# SigM and a Two-Helix Minibinder: Questions and Answers

The target is ECF RNA polymerase sigma factor SigM, from Bacteria.

Target sequence: MAFEELYLRHHGRVLSYIRGQVRDPELAEDLAAEAFLQALRHFHSLRRQEAALAWLLAISRRTVLAHLKRQRRELLCRQRQGSWIPAAADPWQDLEERELVEALRGAVRSLAPRQRQALALRFWLQLPGPEVARRMGIEAGTARVILCQALRRLRQAVRRYAEAG

Starting minibinder sequence: NRIGELIKFALIQESLRERMKQVNRISRSSGLSGEEKEERIRELLREVIAIIQEYEEAWRALQ

In silico complex, binder last:
Amino acid sequence: MAFEELYLRHHGRVLSYIRGQVRDPELAEDLAAEAFLQALRHFHSLRRQEAALAWLLAISRRTVLAHLKRQRRELLCRQRQGSWIPAAADPWQDLEERELVEALRGAVRSLAPRQRQALALRFWLQLPGPEVARRMGIEAGTARVILCQALRRLRQAVRRYAEAG
Amino acid sequence: NRIGELIKFALIQESLRERMKQVNRISRSSGLSGEEKEERIRELLREVIAIIQEYEEAWRALQ
């Protein structure tokens, strides 16, 4: 069974599950997209087609719980508690970068389309500034300003995250 | 540098999320026949799959 068929067969049930867990329709749409992306990345591990729905719903539940955990962490940080979680000896490095990626994703999501385009050319395609300007059909100085504004937004998101923690 | 790599992953993940949201929107559309929906969905999912495959190794290293 191809992933496209799994999606076509089950997307309605996945969205219904997530909408039952969160009240905001836009958030539910975001979480459904995340759940199907996780499913796609792990699709090679699905051995039996008859288990596909249960497998998808398990991924969906983990996606919702991960979101709620992030919200709870933000709330606990605001409450100024030094609670120590007696978990694995060294989870902080992975959590720190994972949280940094989440902060950057939020900032990217809020960028103007031209700002996001410029960042994608510069960081995703790794093009030098002059080539970014050429690809966008704008002057080099204009591209530099757009990139500077976009990078400032990203730095602010990272700084707020670090200071709020 | 490391922050540049994290910016790259954030951009990729947001592009994937936007594309997947587009797939979900088509699935809910009332203006397309079942066959038209399936073809559009398959086309968009192939794009998502290609992006994931291209960056699979780097993605796993971040996890």

All structures and binding effects described here are computed predictions, and nothing has been measured.

## What do glutamate in place of Arg17 and leucine in place of Glu38 do?

The parent here is the starting design. Its Arg17, in helix 1, forms a salt bridge with the target's Asp30 but also lies near two like charges, Arg105 and Arg109. Glu38, in helix 2, rests against the target's Leu8.

The predicted effect is strongly negative, and the parent stays. Glu17 pairs with the target's Arg105 but now sits near Glu34, while Leu38 keeps Leu8. Repulsion between Glu17 and Glu34 may contribute.

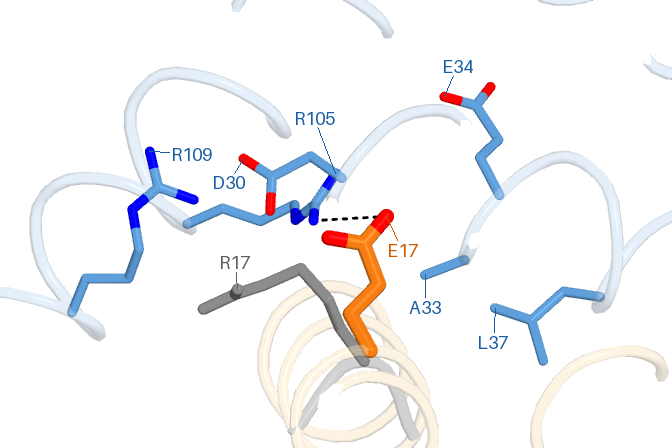
Glutamate in place of Arg17, with the old side chain gray, the new one orange and target residues including Asp30, Glu34 and Arg105 blue. Throughout, dashed lines are the polar contacts of just the one model drawn; the text follows the consensus of the predictions, so the two can differ.

## What if tyrosine replaces Lys8 and lysine replaces Arg28?

Both residues are in helix 1. Lys8 lies against the target's Phe123 and Trp124, and Arg28 forms a salt bridge with Glu29.

This round's predicted effect is negative, so neither substitution is kept. Tyr8 holds on to Trp124 but loses Phe123. Lys28 rests on the target's Leu15, close to the like charge of Arg19, and no longer pairs with Glu29. The lost contact and the lost charge pair may both matter.

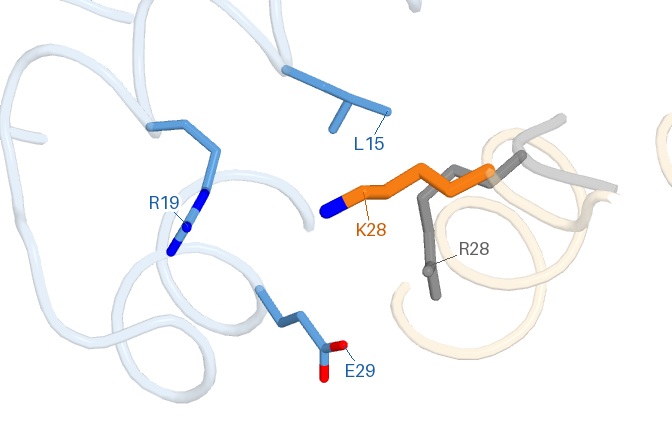
Lysine in place of Arg28, shown with the target's Leu15, Arg19 and Glu29.

## Can leucine replace Arg17 while threonine replaces Ile49 and asparagine replaces Glu56?

Arg17 again starts with its Asp30 salt bridge and its two arginine neighbors. In helix 2, Ile49 contacts the target's Leu40, and Glu56 only grazes Arg41.

The predicted effect is close to neutral, and the parent is unchanged. Leu17 settles on the target's Ala33 and Leu37. Thr49 has only slight contact with Leu40, and Asn56 is as marginal as Glu56 was. Nonpolar contact from Leu17 may offset the lost salt bridge.

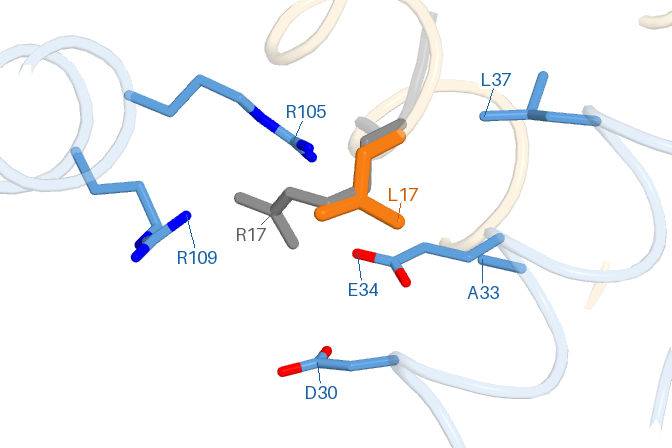
Leucine in place of Arg17, shown with target residues including Asp30, Ala33 and Leu37.

## What follows from arginine in place of Ile3 and glutamate in place of Ser27?

These positions are near opposite ends of helix 1. Ile3 has no steady contact with the target, while Ser27 hydrogen-bonds to the target's Tyr7 and touches His11.

A strongly negative predicted effect rules the pair out. Arg3 makes only slight contact with the target's Val158. Glu27 keeps His11 but loses the hydrogen bond. One possible reason is that Arg3 brings a charge to a nonpolar neighbor and gains no partner for it.

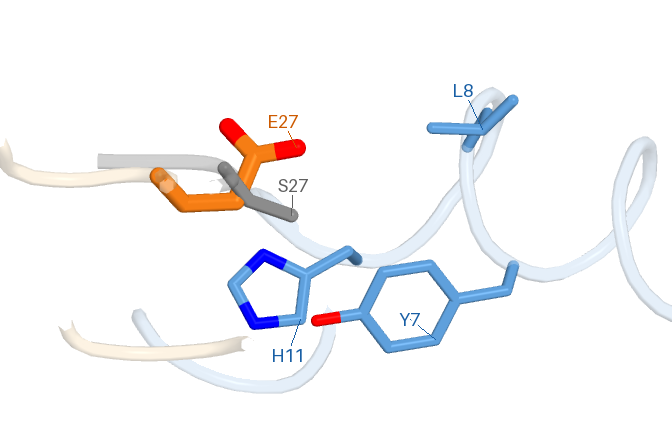
Glutamate in place of Ser27, shown with the target's Tyr7, Leu8 and His11.

## How does the parent take isoleucine for Ala10, glutamate for Arg17 and glutamine for Arg42?

Ala10, in helix 1, contacts the target's Leu104 and Arg105. Arg17 has the salt bridge with Asp30, and Arg42, in helix 2, lies against Leu8.

Again the predicted effect is strongly negative, and the parent stands. The model gives no reliable placement for this variant, so its new contacts can't be read. A negative charge at position 17, in a region containing the target's Asp30 and Glu34, is a plausible part of the problem.

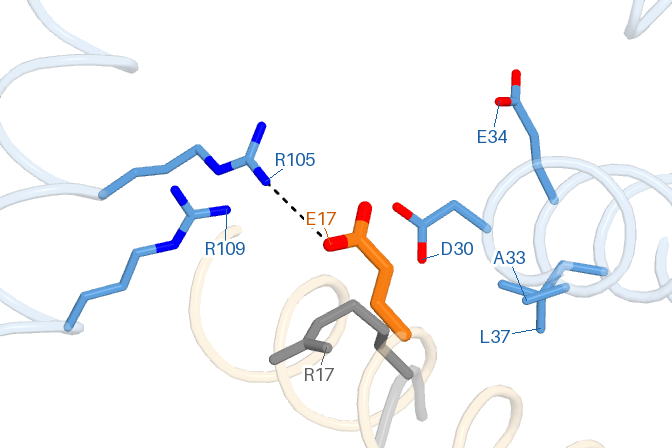
Glutamate in place of Arg17, shown with target residues including Asp30, Glu34 and Arg109.

## Do phenylalanine for Leu11, isoleucine for Leu16 and glutamine for Met20 suit helix 1?

Leu11 touches the target's Val108 and Leu119, and Leu16 touches Leu37. Met20 reaches further, across Tyr7, Ala33, Phe36 and Leu37.

Predicted effect: strongly negative, with nothing carried forward. The variant's position on the target is too uncertain to describe contacts. Glutamine is polar where methionine meets a mostly nonpolar surface, which may contribute, though the three substitutions can't be separated.

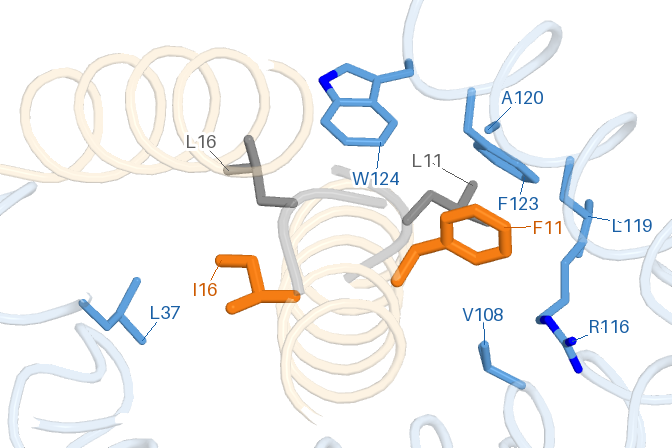
Phenylalanine in place of Leu11 and isoleucine in place of Leu16, shown with target residues including Leu37, Val108 and Leu119.

## What happens with asparagine for Gly4, isoleucine for Leu16 and leucine for Arg28?

All three are in helix 1. Gly4 only brushes the target's Phe123, Leu16 contacts Leu37, and Arg28 has its salt bridge with Glu29.

The outcome is a strongly negative predicted effect, and the parent remains. Asn4 now rests on Phe123, but Ile16 has little hold on Leu37, and Leu28 only skims Arg19. Elsewhere, the binder's Met20 loses Leu37 and Lys21 loses its salt bridge with Asp30. Weaker nonpolar contact around Leu37 may be part of the cause.

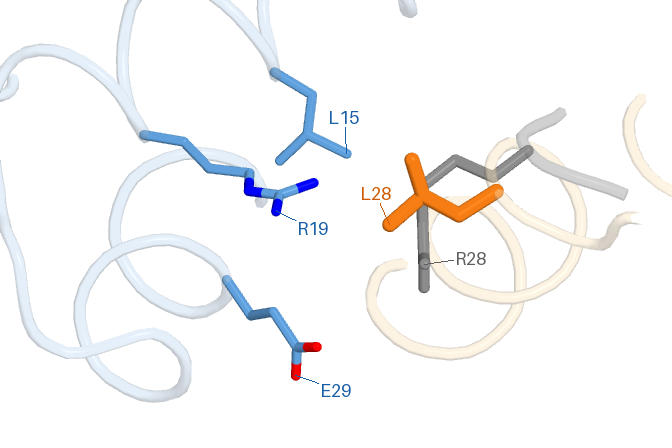
Leucine in place of Arg28, shown with the target's Leu15, Arg19 and Glu29.

## What do valine for Ala10, methionine for Ile12 and leucine for Val23 change?

Along helix 1, Ala10 contacts the target's Leu104 and Arg105, Ile12 contacts Trp124, and Val23 contacts Tyr7.

The predicted effect turns strongly negative, so the parent is retained. Yet Val10 keeps its contacts and adds Val108, Met12 keeps Trp124, and Leu23 keeps Tyr7. Leu6 and Gln13 of the binder do lose contacts with Val101 and Arg105, but the contacts don't account for so large a drop.

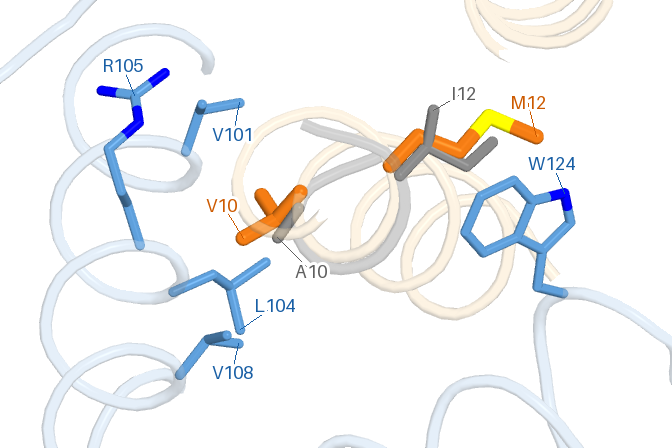
Valine in place of Ala10 and methionine in place of Ile12, shown with target residues including Leu104, Val108 and Trp124.

## Can proline stand in for Ser27 and valine for Ile49?

Ser27 has the hydrogen bond to the target's Tyr7 and contact with His11. Ile49 lies on Leu40.

This round is predicted to be neutral, and the parent stays in place. Pro27 keeps His11 without the hydrogen bond, and Val49 keeps Leu40. Elsewhere the binder's Arg25 gains a salt bridge with Glu29. Valine is nonpolar and only slightly smaller than isoleucine, which may be why position 49 accepts it.

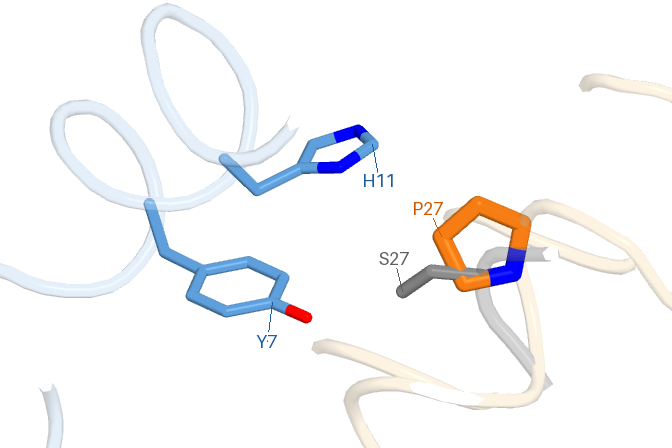
Proline in place of Ser27, shown with the target's Tyr7 and His11.

## What comes of serine for Leu11, arginine for Gln13 and phenylalanine for Ile51?

In helix 1, Leu11 contacts the target's Val108 and Leu119, and Gln13 contacts Arg105. In helix 2, Ile51 barely reaches Trp124.

The predicted effect is negative by a wide margin, and the substitutions are dropped. Ser11 has only faint contact with Leu119 and Ala120. Arg13 pairs with Glu34 but sits near the like charge of Arg105. Phe51 does gain Trp124. Small, polar serine probably replaces leucine's nonpolar contact poorly.

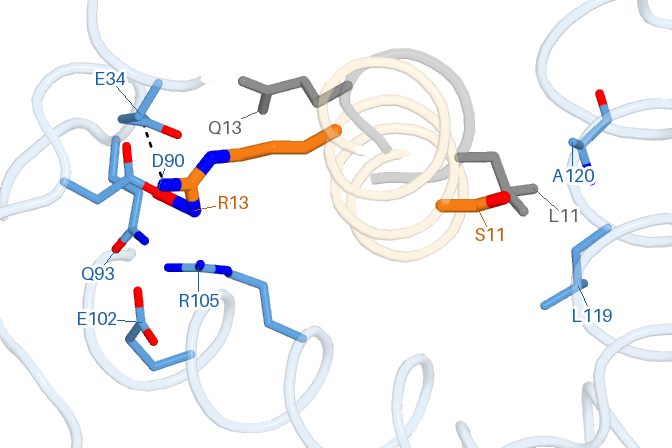
Arginine in place of Gln13 and serine in place of Leu11, shown with target residues including Glu34, Arg105 and Leu119.

## What if alanine replaces Met20 and tryptophan replaces Gln63?

Met20 spans the target's Tyr7, Ala33, Phe36 and Leu37. Gln63, at the loose end of the chain, barely meets Arg98.

The predicted effect is negative, and the parent holds. Ala20 touches only Ala33. Trp63 lies against the target's Arg41 and Arg98, and its backbone hydrogen-bonds to Arg41. Alanine is probably too small to cover what methionine covered, and the tryptophan's contacts don't make up the difference.

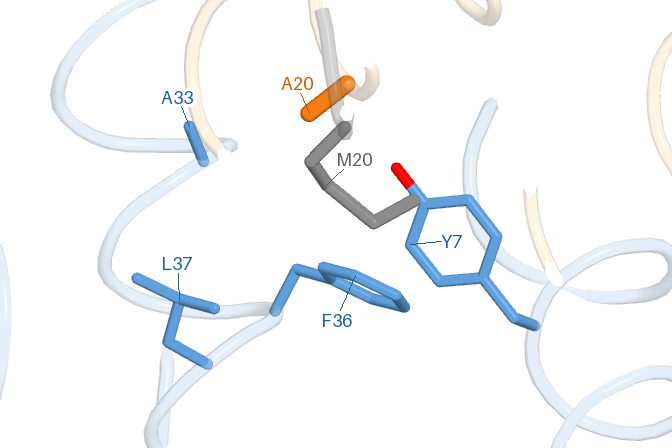
Alanine in place of Met20, shown with the target's Tyr7, Ala33, Phe36 and Leu37.

## How do proline for Leu11, glutamate for Val23 and glutamate for Ile49 fare?

Three nonpolar residues are exchanged: Leu11 on the target's Val108 and Leu119, Val23 on Tyr7, and Ile49 on Leu40.

They fare badly, with a strongly negative predicted effect, and the parent is kept. No trustworthy placement emerges, so the new contacts are unknown. Proline tends to disrupt a helix, which may matter at position 11, but the two added charges could matter as well.

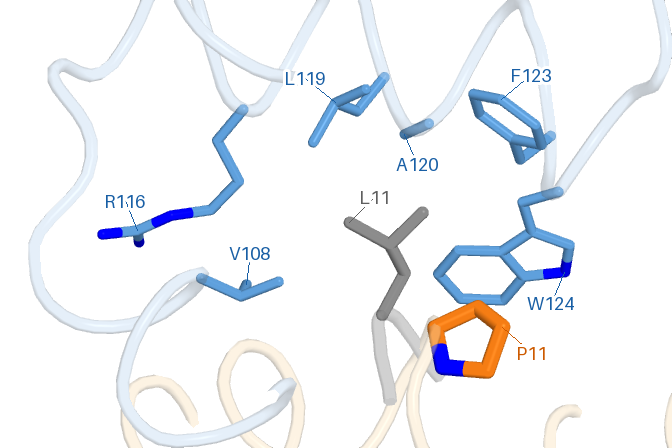
Proline in place of Leu11, laid onto the earlier design's pose, shown with target residues including Val108, Leu119 and Phe123.

## What do leucine in place of Gln13 and phenylalanine in place of Arg17 do?

Both sit in helix 1. Gln13 contacts the target's Arg105. Arg17 pairs with Asp30 while lying near Arg105 and Arg109.

The predicted effect is positive, and both substitutions enter the new parent. Leu13 contacts Trp92 as well as Arg105, and Phe17 covers Ala33, Glu34, Leu37 and Arg105. The binder's Glu18 and Arg25 also gain salt bridges with Arg116 and Glu29. A likely reason is that nonpolar contact replaces a positive charge close to two arginines, though the pair is tested only together.

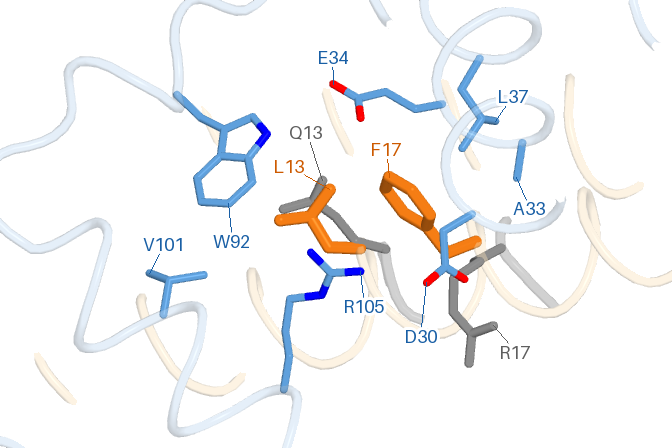
Phenylalanine in place of Arg17 and leucine in place of Gln13, shown with target residues including Ala33, Leu37, Trp92 and Arg105.

## Can alanine replace Phe9 and tyrosine replace Leu45?

In the new parent, Phe9 of helix 1 contacts the target's Trp92 and Val101, and Leu45 of helix 2 contacts Glu4 and Tyr7.

The predicted effect is strongly negative, and the parent is untouched. Ala9 keeps only Val101. Tyr45 gains Phe3 and Leu40, but the binder's Leu13 loses Trp92 and Glu14 loses its salt bridge with Arg109. Alanine's small size may leave the Trp92 side poorly covered.

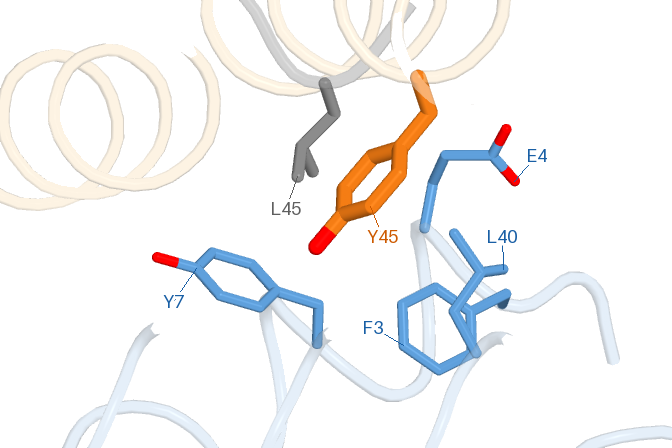
Tyrosine in place of Leu45, shown with the target's Phe3, Glu4, Tyr7 and Leu40.

## What follows from alanine for Ser27, arginine for Ile49 and methionine for Ile52?

Ser27 hydrogen-bonds to the target's Tyr7 and touches His11. In helix 2, Ile49 lies on Leu40, and Ile52 on Leu40 and Arg41.

A positive predicted effect makes this the new parent, with all three substitutions carried forward. Ala27 contacts Tyr7 and His11, Arg49 keeps Leu40 and forms a salt bridge with Glu4, and Met52 adds Leu37. At the far end, the binder's Arg2 gives up its salt bridge with Glu97 for a hydrogen bond to the backbone of Tyr161. The opposite charges of Arg49 and Glu4 probably help, but no single substitution is isolated.

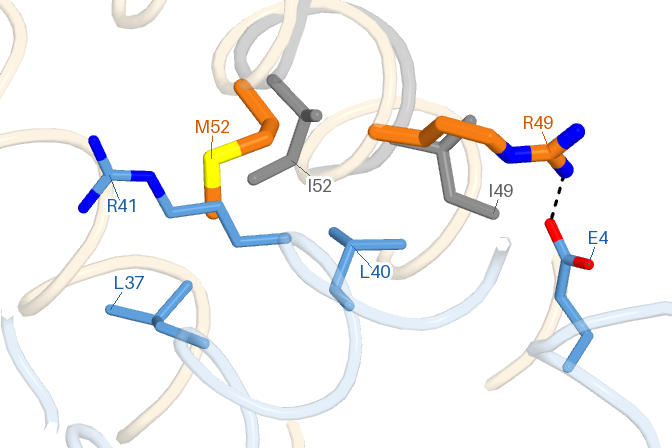
Methionine in place of Ile52 and arginine in place of Ile49, shown with the target's Glu4, Leu37, Leu40 and Arg41.

## Does the new parent accept alanine for Phe9 and tyrosine for Leu45?

The same pair returns in a changed setting. Phe9 now contacts the target's Leu100 and Leu104, and Leu45 contacts Phe3, Glu4 and Tyr7.

The predicted effect is negative, though less severely than before, and the parent stays. Ala9 touches only Val101, while Tyr45 adds Leu40. The binder's Arg2 and Ile3 also lose contacts near Tyr161 and Arg155. Less nonpolar contact from the smaller Ala9 is a reasonable explanation.

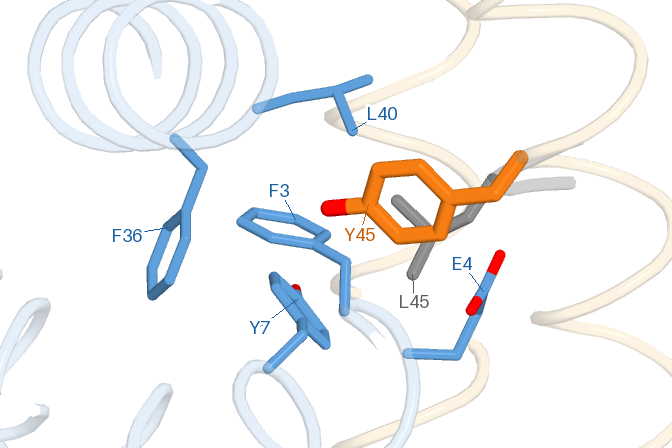
Tyrosine in place of Leu45, shown with target residues including Phe3, Tyr7 and Leu40.

## What do methionine for Ile3 and glycine for Ser30 do?

Ile3, early in helix 1, now contacts the target's Arg155 and Ala162. Ser30, in the loop between the helices, has no steady contact with the target.

The predicted effect is about neutral, so the parent remains. Met3 shifts to Val158, and Gly30 touches nothing, as before. One nonpolar side chain replacing another may explain why little changes at position 3.

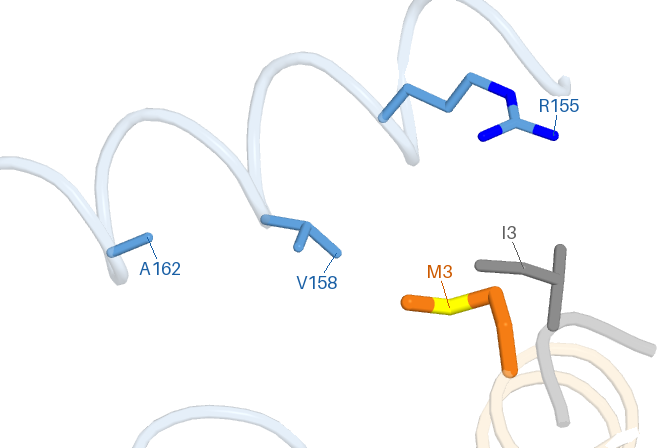
Methionine in place of Ile3, shown with the target's Arg155, Val158 and Ala162.

## And methionine for Ile3 alongside valine for Ile12?

Ile3 starts from Arg155 and Ala162 of the target, and Ile12 from Trp124.

Little moves here either: the predicted effect is neutral, and the parent is kept. Met3 retains Arg155, and Val12 retains Trp124, although the binder's Arg2 loses its contacts with Tyr161 and Ala162. Both substitutions preserve nonpolar character, which may be what counts.

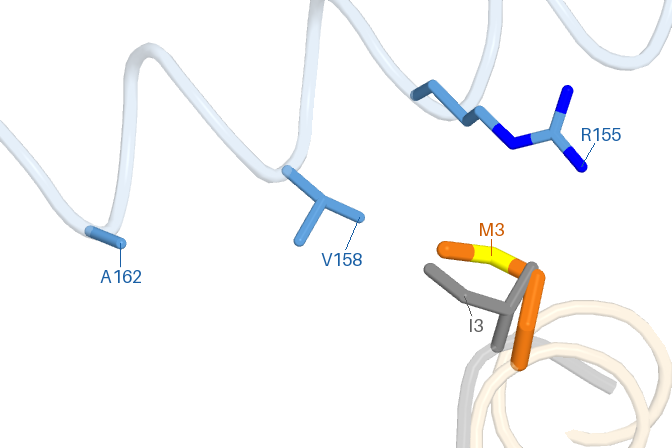
Methionine in place of Ile3 next to the target's Arg155, Val158 and Ala162, in the variant that also has valine in place of Ile12.

## What if tyrosine replaces Phe17, arginine replaces Glu18 and histidine replaces Ile41?

Phe17 contacts the target's Glu34, Leu37 and Arg105. Glu18 forms a salt bridge with Arg116, and Ile41, in helix 2, lies on Tyr7 and Leu8.

The predicted effect is strongly negative, and the parent survives. Tyr17 loses Arg105, Arg18 faces the like charge of Arg116, and His41 has no steady contact. Turning an attraction at Arg116 into a repulsion is a likely contributor.

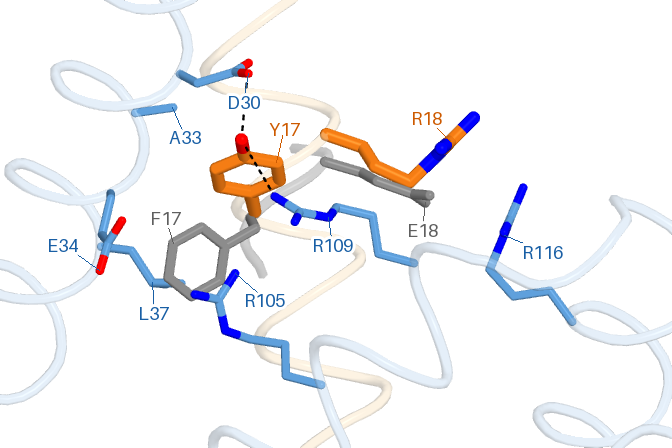
Tyrosine in place of Phe17 and arginine in place of Glu18, shown with target residues including Glu34, Leu37, Arg105 and Arg116.

## Which design is the overall best?

It is the last parent, which differs from the start by Leu13, Phe17, Ala27, Arg49 and Met52. Compared with the start, its predicted effect is strongly positive.

Final minibinder sequence: NRIGELIKFALILESLFERMKQVNRIARSSGLSGEEKEERIRELLREVRAIMQEYEEAWRALQ

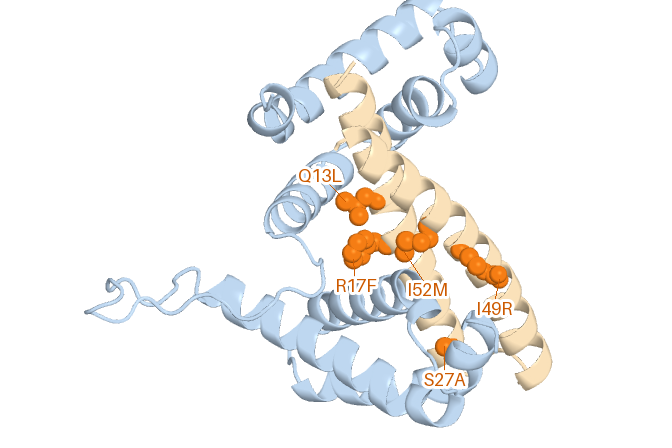
The whole final complex, with the target pale blue, the binder pale orange and the side chains that differ from the start as orange spheres.

## What does this target want from a binder?

The predictions favor a helix 1 with a continuous nonpolar face. Leu11 and Met20 look important: every replacement tried at either one comes in a round with a negative effect, though always alongside other substitutions. Phe9 looks similar, since alanine there, paired each time with Tyr45, does poorly in two different parents. Positions 3 and 12 are more flexible, accepting methionine and valine respectively.

Position 17 sits between acidic and basic target residues. Phenylalanine is in the best design and leucine is tolerated, while both rounds with glutamate are strongly negative. Tyrosine also appears in a losing round, but its partners leave its own part unclear.

Charge is best matched to the neighbor. The predictions favor an acidic residue at position 18, facing the target's Arg116, and a basic one at position 49, near Glu4. Threonine and valine at 49 are roughly neutral, while glutamate there belongs to a strongly negative round. Arg28 is best left alone, as both of its replacements come in losing rounds.

Position 27 seems not to need its hydrogen bond to Tyr7, since proline is tolerated and alanine is part of the best design. What to avoid, then, is small or polar residues where helix 1 meets nonpolar surface, proline within that helix, and like charges placed face to face. Because every round combines substitutions, these remain leanings rather than rules.